# Refining a nanobody against a DUF3283 family protein

The target is a DUF3283 family protein from Vibrio ostreicida: MSINLSRLAANEKNKIELDKRASFLVWKLREAKTGPDEIEQQAAKINDDGERTLFLESVAKYKRVMGVA

The starting binder is a nanobody (VHH): QVQLQESGGGLVQAGGSLRLSCAASGSLSSNNIMGWYRQAPGKEREFVAGIFTDGMTAYADSVKGRFTISRDNAKNTVYLQMNSLKPEDTAVYYCAVVDLSYDPDSGGTLVAKRYWGQGTQVTVSS

A model of the two together, with the target as the first chain:
């Protein structure tokens, strides 16, 4: 029970950091400073399935916002 | 509204150095990218360098190792140190900001707003 609350608090903190990382990564894609392989490389470094999903959702969000296919 | 003020352009001989500055006034979110683009006569505007609020950087391949981008978050100011300048670096250099914020008027949807400076001329003579 307390483990779930600790994971929720950690997920909120990590969500902000994952969102910042996703935004910069998508901006680099938009400026042709990296390729789509970097998305997979960064996602592979995230061990938690929930955090990896949030990261990928943030990437998709910023692709739409910045006009990246 | 964000306003951008560039400075530091000019004429320099090949091999020389220049330092560009750009101060942003107005409100920026904590999630933004400041950077530099350039446009040579007859060419498309191209990316030069960018820096995120937490210090992550990216550079165009043509300037990597010669140019260094930095920022002072307290002053909302971005700098471009340009070393080993070449005639090919001759261009109008534009400061740019990409501000990523939630817009309450759009239902809290994330938006990206891009702002441009008026540009500063950099001329590198051979």
């Amino acid at each position: 029970m307390s483990i779930n609350l600790s994971r929720l608090a950690a997920n909120e903190k990590n969500k902000i950091e994952l969102d910042k990382r996703a935004s910069f990564l998508v901006w680099k894609l938009r400026e042709a400073k990296t390729g789509p392989d970097e998305i997979e490389q960064q996602a592979a470094k995230i061990n938690d399935d929930g955090e990896r999903t949030l990261f990928l959702e943030s990437v998709a969000k910023y692709k739409r916002v910045m006009g990246v296919a | 509204q964000v306003q951008l003020q560039e400075s530091g352009g000019g004429l320099v001989q090949a091999g020389g150095s220049l330092r560009l500055s750009c101060a942003a006034s107005g409100s920026l979110s904590s999630n933004n990218i400041m950077g530099w683009y350039r446009q040579a006569p007859g060419k498309e505007r191209e990316f030069v360098a960018g820096i995120f609020t937490d210090g992550m950087t990216a550079y165009a391949d043509s300037v990597k190792g010669r140019f260094t981008i930095s920022r002072d978050n307290a002053k909302n100011t971005v700098y471009l140190q340009m070393n080993s300048l070449k005639p090919e670096d001759t261009a109008v250099y534009y400061c740019a900001v990409v501000d990523l914020s939630y817009d309450p008027d759009s239902g809290g949807t994330l938006v990206a707003k891009r702002y441009w400076g008026q540009g500063t001329q950099v001329t590198v003579s051979s």

Residues are numbered sequentially along each chain, without an antibody numbering scheme. Every structure and binding outcome here comes from computational prediction, not measurement.

The site lies on helices of the target, where aromatic and aliphatic residues (Phe24, Trp27, Tyr62, Val65, Met66) mix with polar and charged ones such as Lys20, Ser23, Arg30 and Glu31. The starting binder meets it with all three complementarity-determining loops, CDR1, CDR2 and CDR3, and with its framework residues Tyr37 and Phe47. Each round makes one replacement in the running best, which at first is the starting design.

## CDR2 and CDR3 on the aromatic surface

Round 1 tries T57R in CDR2, which seems inconsequential for predicted binding and is not carried forward. Threonine only grazes the target's Phe24, and arginine does the same. A position this marginal can probably accommodate extra length and a positive charge without disturbing the interface.

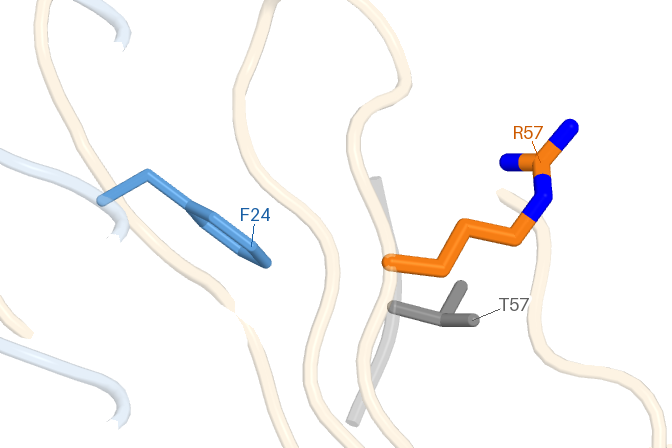
T57R beside the target's Phe24, with the old side chain in gray, the new one in orange and the target in blue. Dashes in these pictures mark polar contacts in a single prediction; only those that persist from model to model count as bonds in the text.

Under V98L, the CDR3 replacement of round 2, interaction with the target is predicted to be disfavored, so valine stays. It lies just within reach of the target's Trp27, whereas the leucine variant cannot be placed reliably on the target. Leucine is longer and branches farther from the backbone, which may spoil the fit, but there are no dependable new contacts to confirm this.

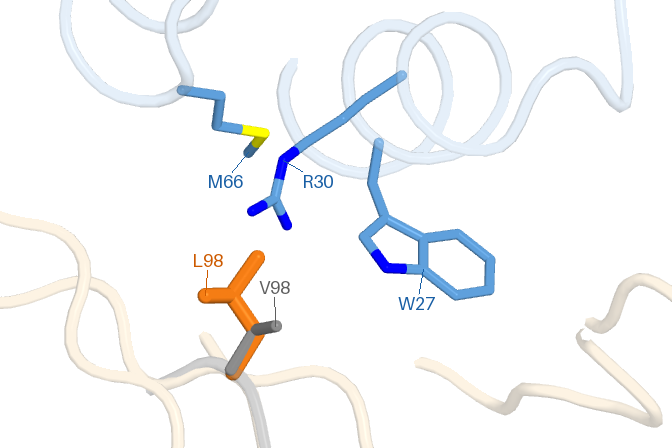
V98L with the target's Trp27, Arg30 and Met66.

Once F52W is introduced into CDR2 in round 3, the nanobody becomes a far weaker binder in the prediction, and the replacement is dropped. The binder's Phe52 rests against the target's Lys20 and Phe24. With tryptophan, no trustworthy arrangement of the complex emerges. Both side chains are aromatic, so the likely difficulty is the bulk of the double ring.

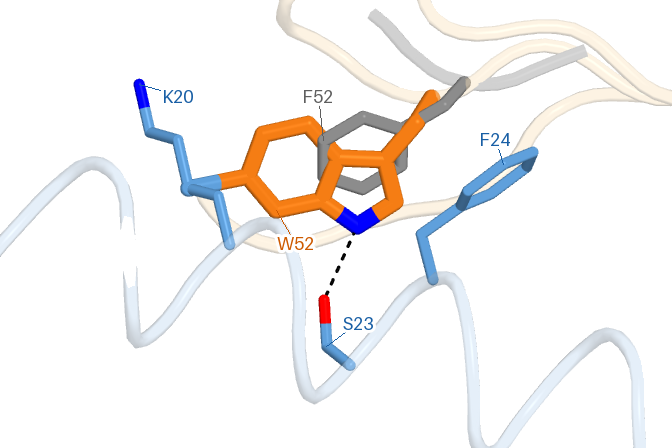
F52W with the target's Lys20, Ser23 and Phe24.

The L100F variant of round 4, in CDR3, is predicted to leave the binder far better able to bind, and it becomes the running best. Leucine lies against the target's Tyr62 and Met66; phenylalanine keeps these partners and also reaches Ser23 and Val65. A broad, flat ring plausibly fills this mostly nonpolar patch more completely.

The interface also adjusts elsewhere. The binder's Val98 now settles on the target's Trp27 and its Met56 on the target's Arg21, while its Phe47 trades the target's Lys33 for Ala32. Some of the gain may come from this wider reseating.

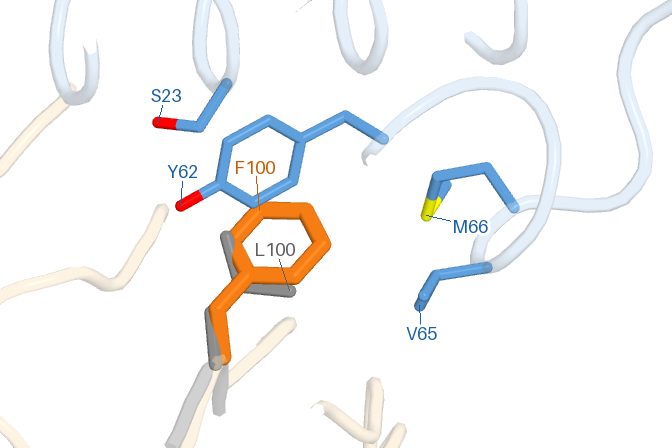
L100F with the target's Ser23, Tyr62, Val65 and Met66.

## Around the target's Ser23, Val65 and Trp27

With N31P in CDR1, the binder of round 5 is predicted to fall far short of the running best, which now carries Phe100. The binder's Asn31 hydrogen-bonds to the target's Ser23 and Tyr62, but proline merely brushes Ser23, and the binder's Ala58 also leaves the target's Trp27. Proline has no polar side-chain group and restricts the backbone, and either property could explain the loss. Asparagine stays.

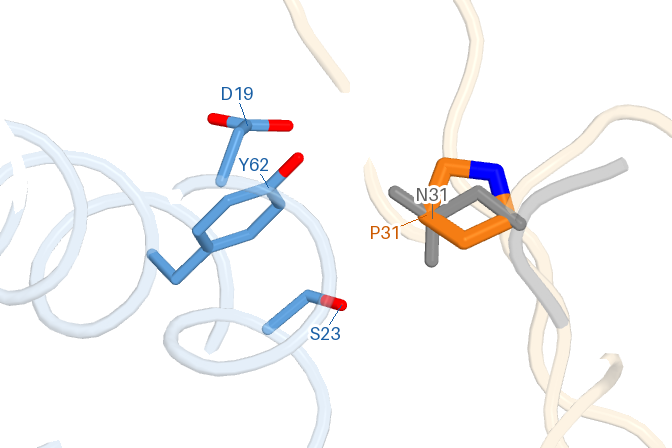
N31P with the target's Asp19, Ser23 and Tyr62.

When V111T is introduced into CDR3 in round 6, predicted binding holds steady, and the running best is unchanged. Valine and threonine have nearly the same shape, and each makes only glancing contact with the target's Val65. Exchanging a methyl for a hydroxyl probably matters little where so little is buried against the target.

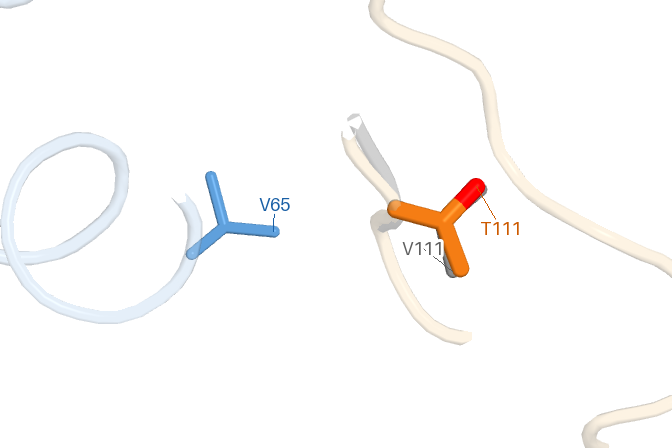
V111T beside the target's Val65.

Round 7 returns to V98L, now alongside Phe100 in CDR3, and it again seems unfavorable to predicted binding. This time the contacts can be compared: valine sits against the target's Trp27, while leucine meets the target's Met66 instead. The shorter, beta-branched valine is retained, and apparently suits this space better even though both side chains are hydrophobic.

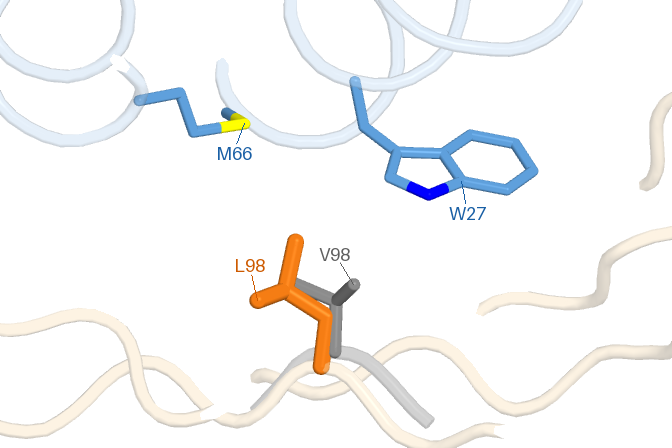
V98L with the target's Trp27 and Met66.

Under G50Y in CDR2, tried in round 8, interaction is expected to be strongly disfavored, and glycine remains. The binder's Gly50 skims the target's Trp27, and the tyrosine variant has no reliable placement. Glycine has no side chain, so its light contact may reflect a close approach that leaves no room for a ring.

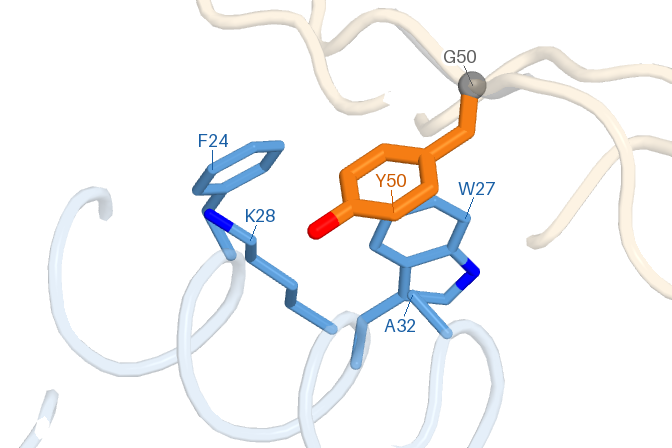
G50Y laid onto the earlier design's pose, with the target's Phe24, Trp27, Lys28 and Ala32.

## CDR3 from the target's Glu31 to Tyr62

Once R114V enters CDR3 in round 9, the nanobody is modelled as a far weaker binder, and the replacement is discarded. The binder's Arg114 forms a salt bridge with the target's Glu31, despite lying near the target's similarly charged Arg30. Valine makes no lasting contact. The binder's Phe47 also slips from the target's Glu31 and Ala32 to Lys33, and its Val98 loses the target's Trp27. Any relief from charge repulsion seems outweighed by losing a long, positive side chain that helps seat this region.

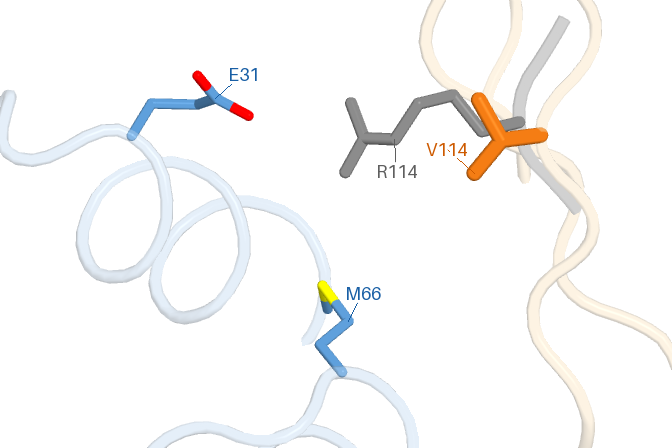
R114V with the target's Glu31 and Met66.

The R114K variant of round 10 is predicted to leave the binder just as able to bind, so arginine stays. Lysine preserves the salt bridge to the target's Glu31 without coming close to its Arg30. Set beside the valine result, this suggests that reach and positive charge matter more than arginine's particular head group.

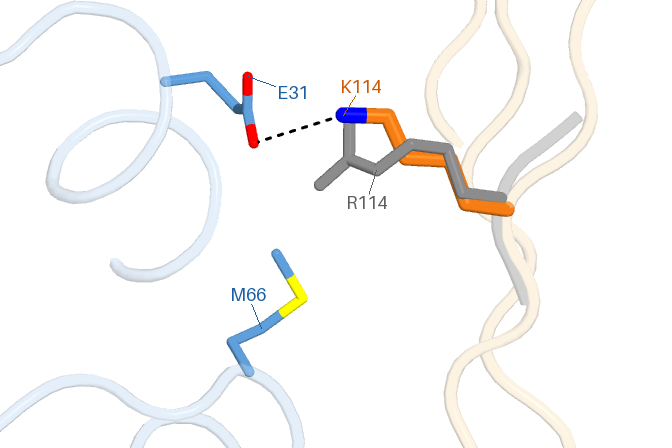
R114K with the target's Glu31 and Met66.

With L110P in CDR3, the binder of round 11 is computed to underperform the running best, which keeps leucine. Both side chains lie against the target's Lys61, Tyr62 and Val65, so the contacts do not explain the decline. Proline may cover the same partners less fully, or strain the loop.

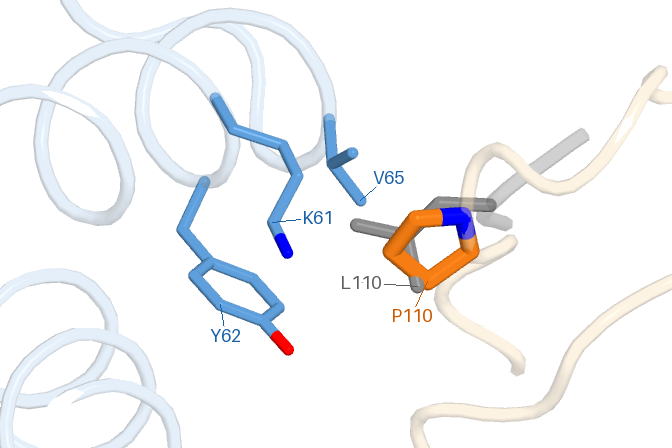
L110P with the target's Lys61, Tyr62 and Val65.

When F100Y is introduced into CDR3 in round 12, predicted binding declines sharply, and phenylalanine is kept. Tyrosine touches the same target residues, Ser23, Tyr62, Val65 and Met66, and the binder's Val98 even gains contact with the target's Met66. The contacts alone therefore give no reason for the drop. One possibility is that the added hydroxyl is crowded, or is buried without a hydrogen-bond partner to replace water.

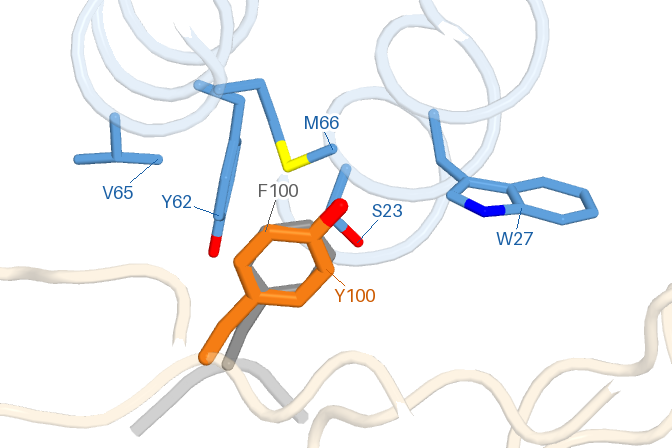
F100Y with the target's Ser23, Trp27, Tyr62, Val65 and Met66.

## The loops flanking the target's Phe24 and Met66

Round 13 places M56S in CDR2, where it seems inconsequential for predicted binding and is not adopted. Methionine leans on the target's Arg21 and Phe24, while the much shorter serine reaches only Phe24. The contact with Arg21 apparently contributes little, a reminder that a visible contact need not be an important one.

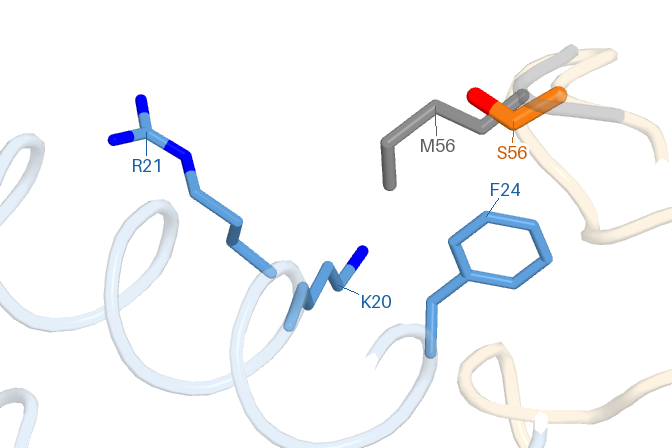
M56S with the target's Lys20, Arg21 and Phe24.

Under A112I in CDR3, the replacement of round 14, interaction is predicted to be heavily disfavored, so alanine stays. Its methyl group lightly touches the target's Val65 and Met66, whereas the isoleucine variant yields no dependable complex. Hydrophobic neighbors help only if a side chain fits between them, and this gap is probably too narrow for a branched one.

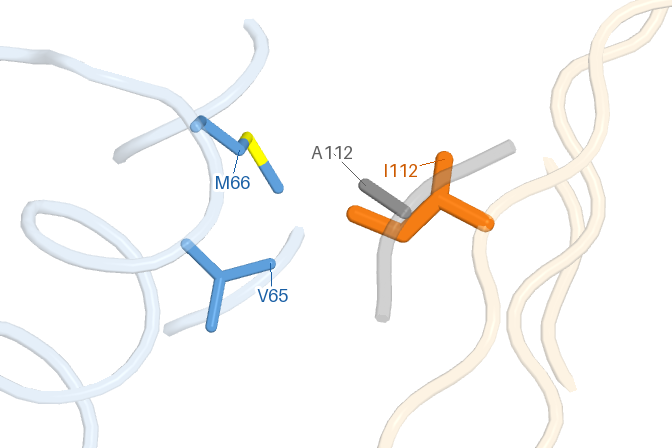
A112I with the target's Val65 and Met66.

Once I33R is introduced into CDR1 in round 15, the nanobody is expected to bind far more weakly, and isoleucine is retained. The binder's Ile33 presses against the target's Trp27; with arginine, the binder's position becomes uncertain. Arginine can pair well with aromatic rings, but here it probably forces a long, charged group into a space suited to a compact, nonpolar one.

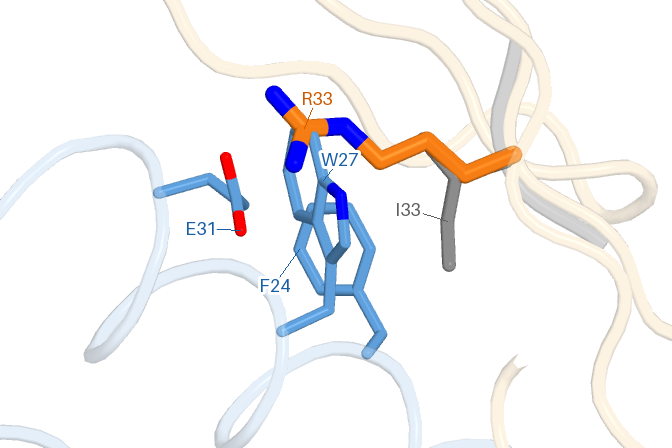
I33R laid onto the earlier design's pose, with the target's Phe24, Trp27 and Glu31.

## The charged residues around the site

The S30G variant of round 16, in CDR1, is predicted to leave the binder about as able to bind as before, and serine remains. Neither residue holds a persistent contact with the target, which is consistent with the small effect of removing this side chain.

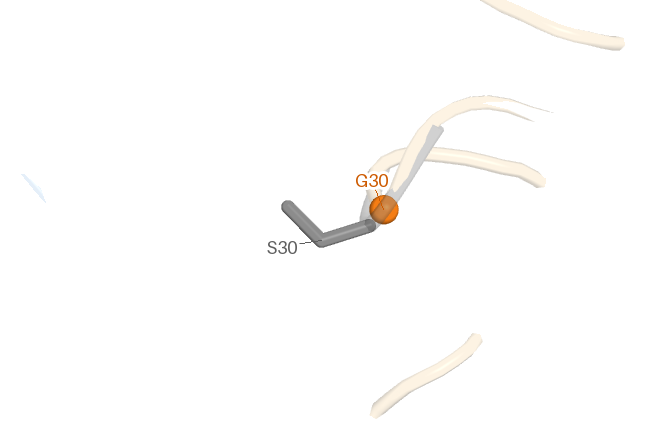
S30G, with no target residue close enough to be drawn.

With F52N in CDR2, the binder of round 17 is predicted to outbind the running best, and takes its place. Phenylalanine lies against the target's Lys20 and Phe24, while asparagine keeps only Phe24. The target's Lys20 now forms a backbone hydrogen bond with the binder's Ser30 and a hydrogen bond with its Thr53, and the binder's Ile33 gains contact with the target's Phe24.

The binder's Asp54 also no longer sits near the target's negatively charged Glu17. In exchange, the binder's Ala58 and Phe100 lose their packing against the target's Trp27 and Val65, respectively. A reasonable inference is that a smaller residue at position 52 lets its neighbors engage the target's Lys20, which also fits the poor result with bulky tryptophan.

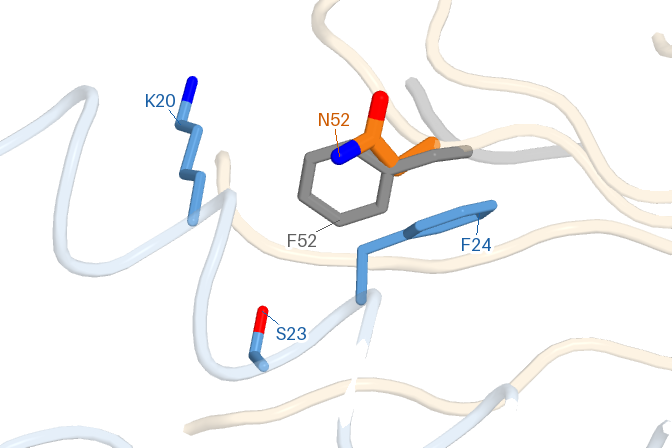
F52N with the target's Lys20, Ser23 and Phe24.

When D54Q is introduced into CDR2 of this new running best in round 18, predicted binding holds steady, so aspartate stays. It forms a salt bridge with the target's Lys20, whereas glutamine simply rests against that lysine, and the hydrogen bond from the binder's Thr53 disappears too. These polar contacts may be worth little on balance, perhaps because water competes for them.

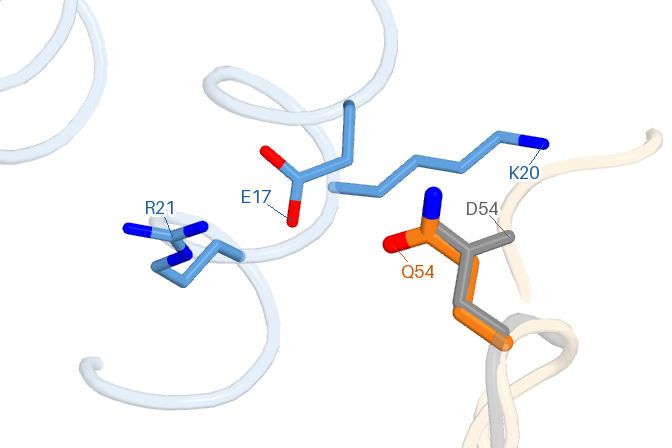
D54Q with the target's Glu17, Lys20 and Arg21.

Round 19 retries R114K in CDR3, now with Asn52 in the binder, and it again seems inconsequential for predicted binding. Arginine stays. This time lysine remains near the target's Arg30 and lacks the salt bridge to Glu31, while the binder's Phe100 regains the target's Val65. That packing may compensate, or a long, positive side chain may suffice here without a steady salt bridge.

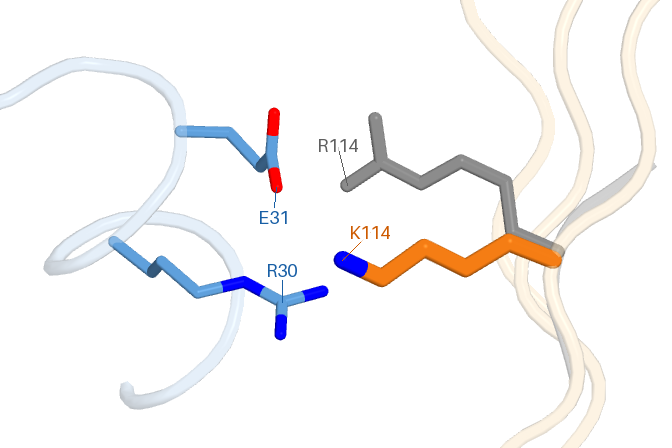
R114K with the target's Arg30 and Glu31.

## The whole interface

The overall best design carries L100F and F52N, and is predicted to bind far better than the start, with a confidently modelled interface.

Its sequence is: QVQLQESGGGLVQAGGSLRLSCAASGSLSSNNIMGWYRQAPGKEREFVAGINTDGMTAYADSVKGRFTISRDNAKNTVYLQMNSLKPEDTAVYYCAVVDFSYDPDSGGTLVAKRYWGQGTQVTVSS

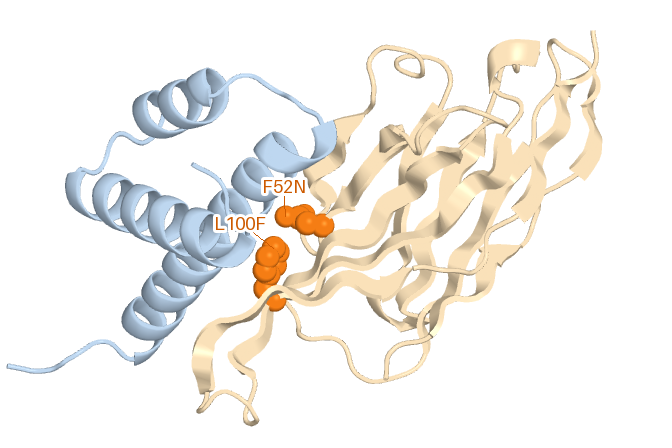
The final complex, with the target in pale blue, the binder in pale orange and the side chains introduced by F52N and L100F as orange spheres.

The predictions favor a binder with a closely fitted, nonpolar center. Its Phe100 covers the target's Ser23, Tyr62 and Met66, doing much better than leucine or tyrosine, and its Leu110 covers the target's Lys61, Tyr62 and Val65. Its compact Ile33 and Val98, together with the untested framework residue Phe47, surround the target's Trp27.

Around that center, the predictions favor a hydrogen-bonding asparagine at binder position 31, asparagine over an aromatic ring at 52, and arginine or lysine at 114, facing the target's Glu31. Binder positions 30, 54, 56, 57 and 111 each tolerate the one replacement tried. The changes to avoid in the binder are extra bulk at 50, 52, 98 and 112, proline at 31 or 110, arginine at 33, a ring hydroxyl at 100, and a short, nonpolar side chain at 114.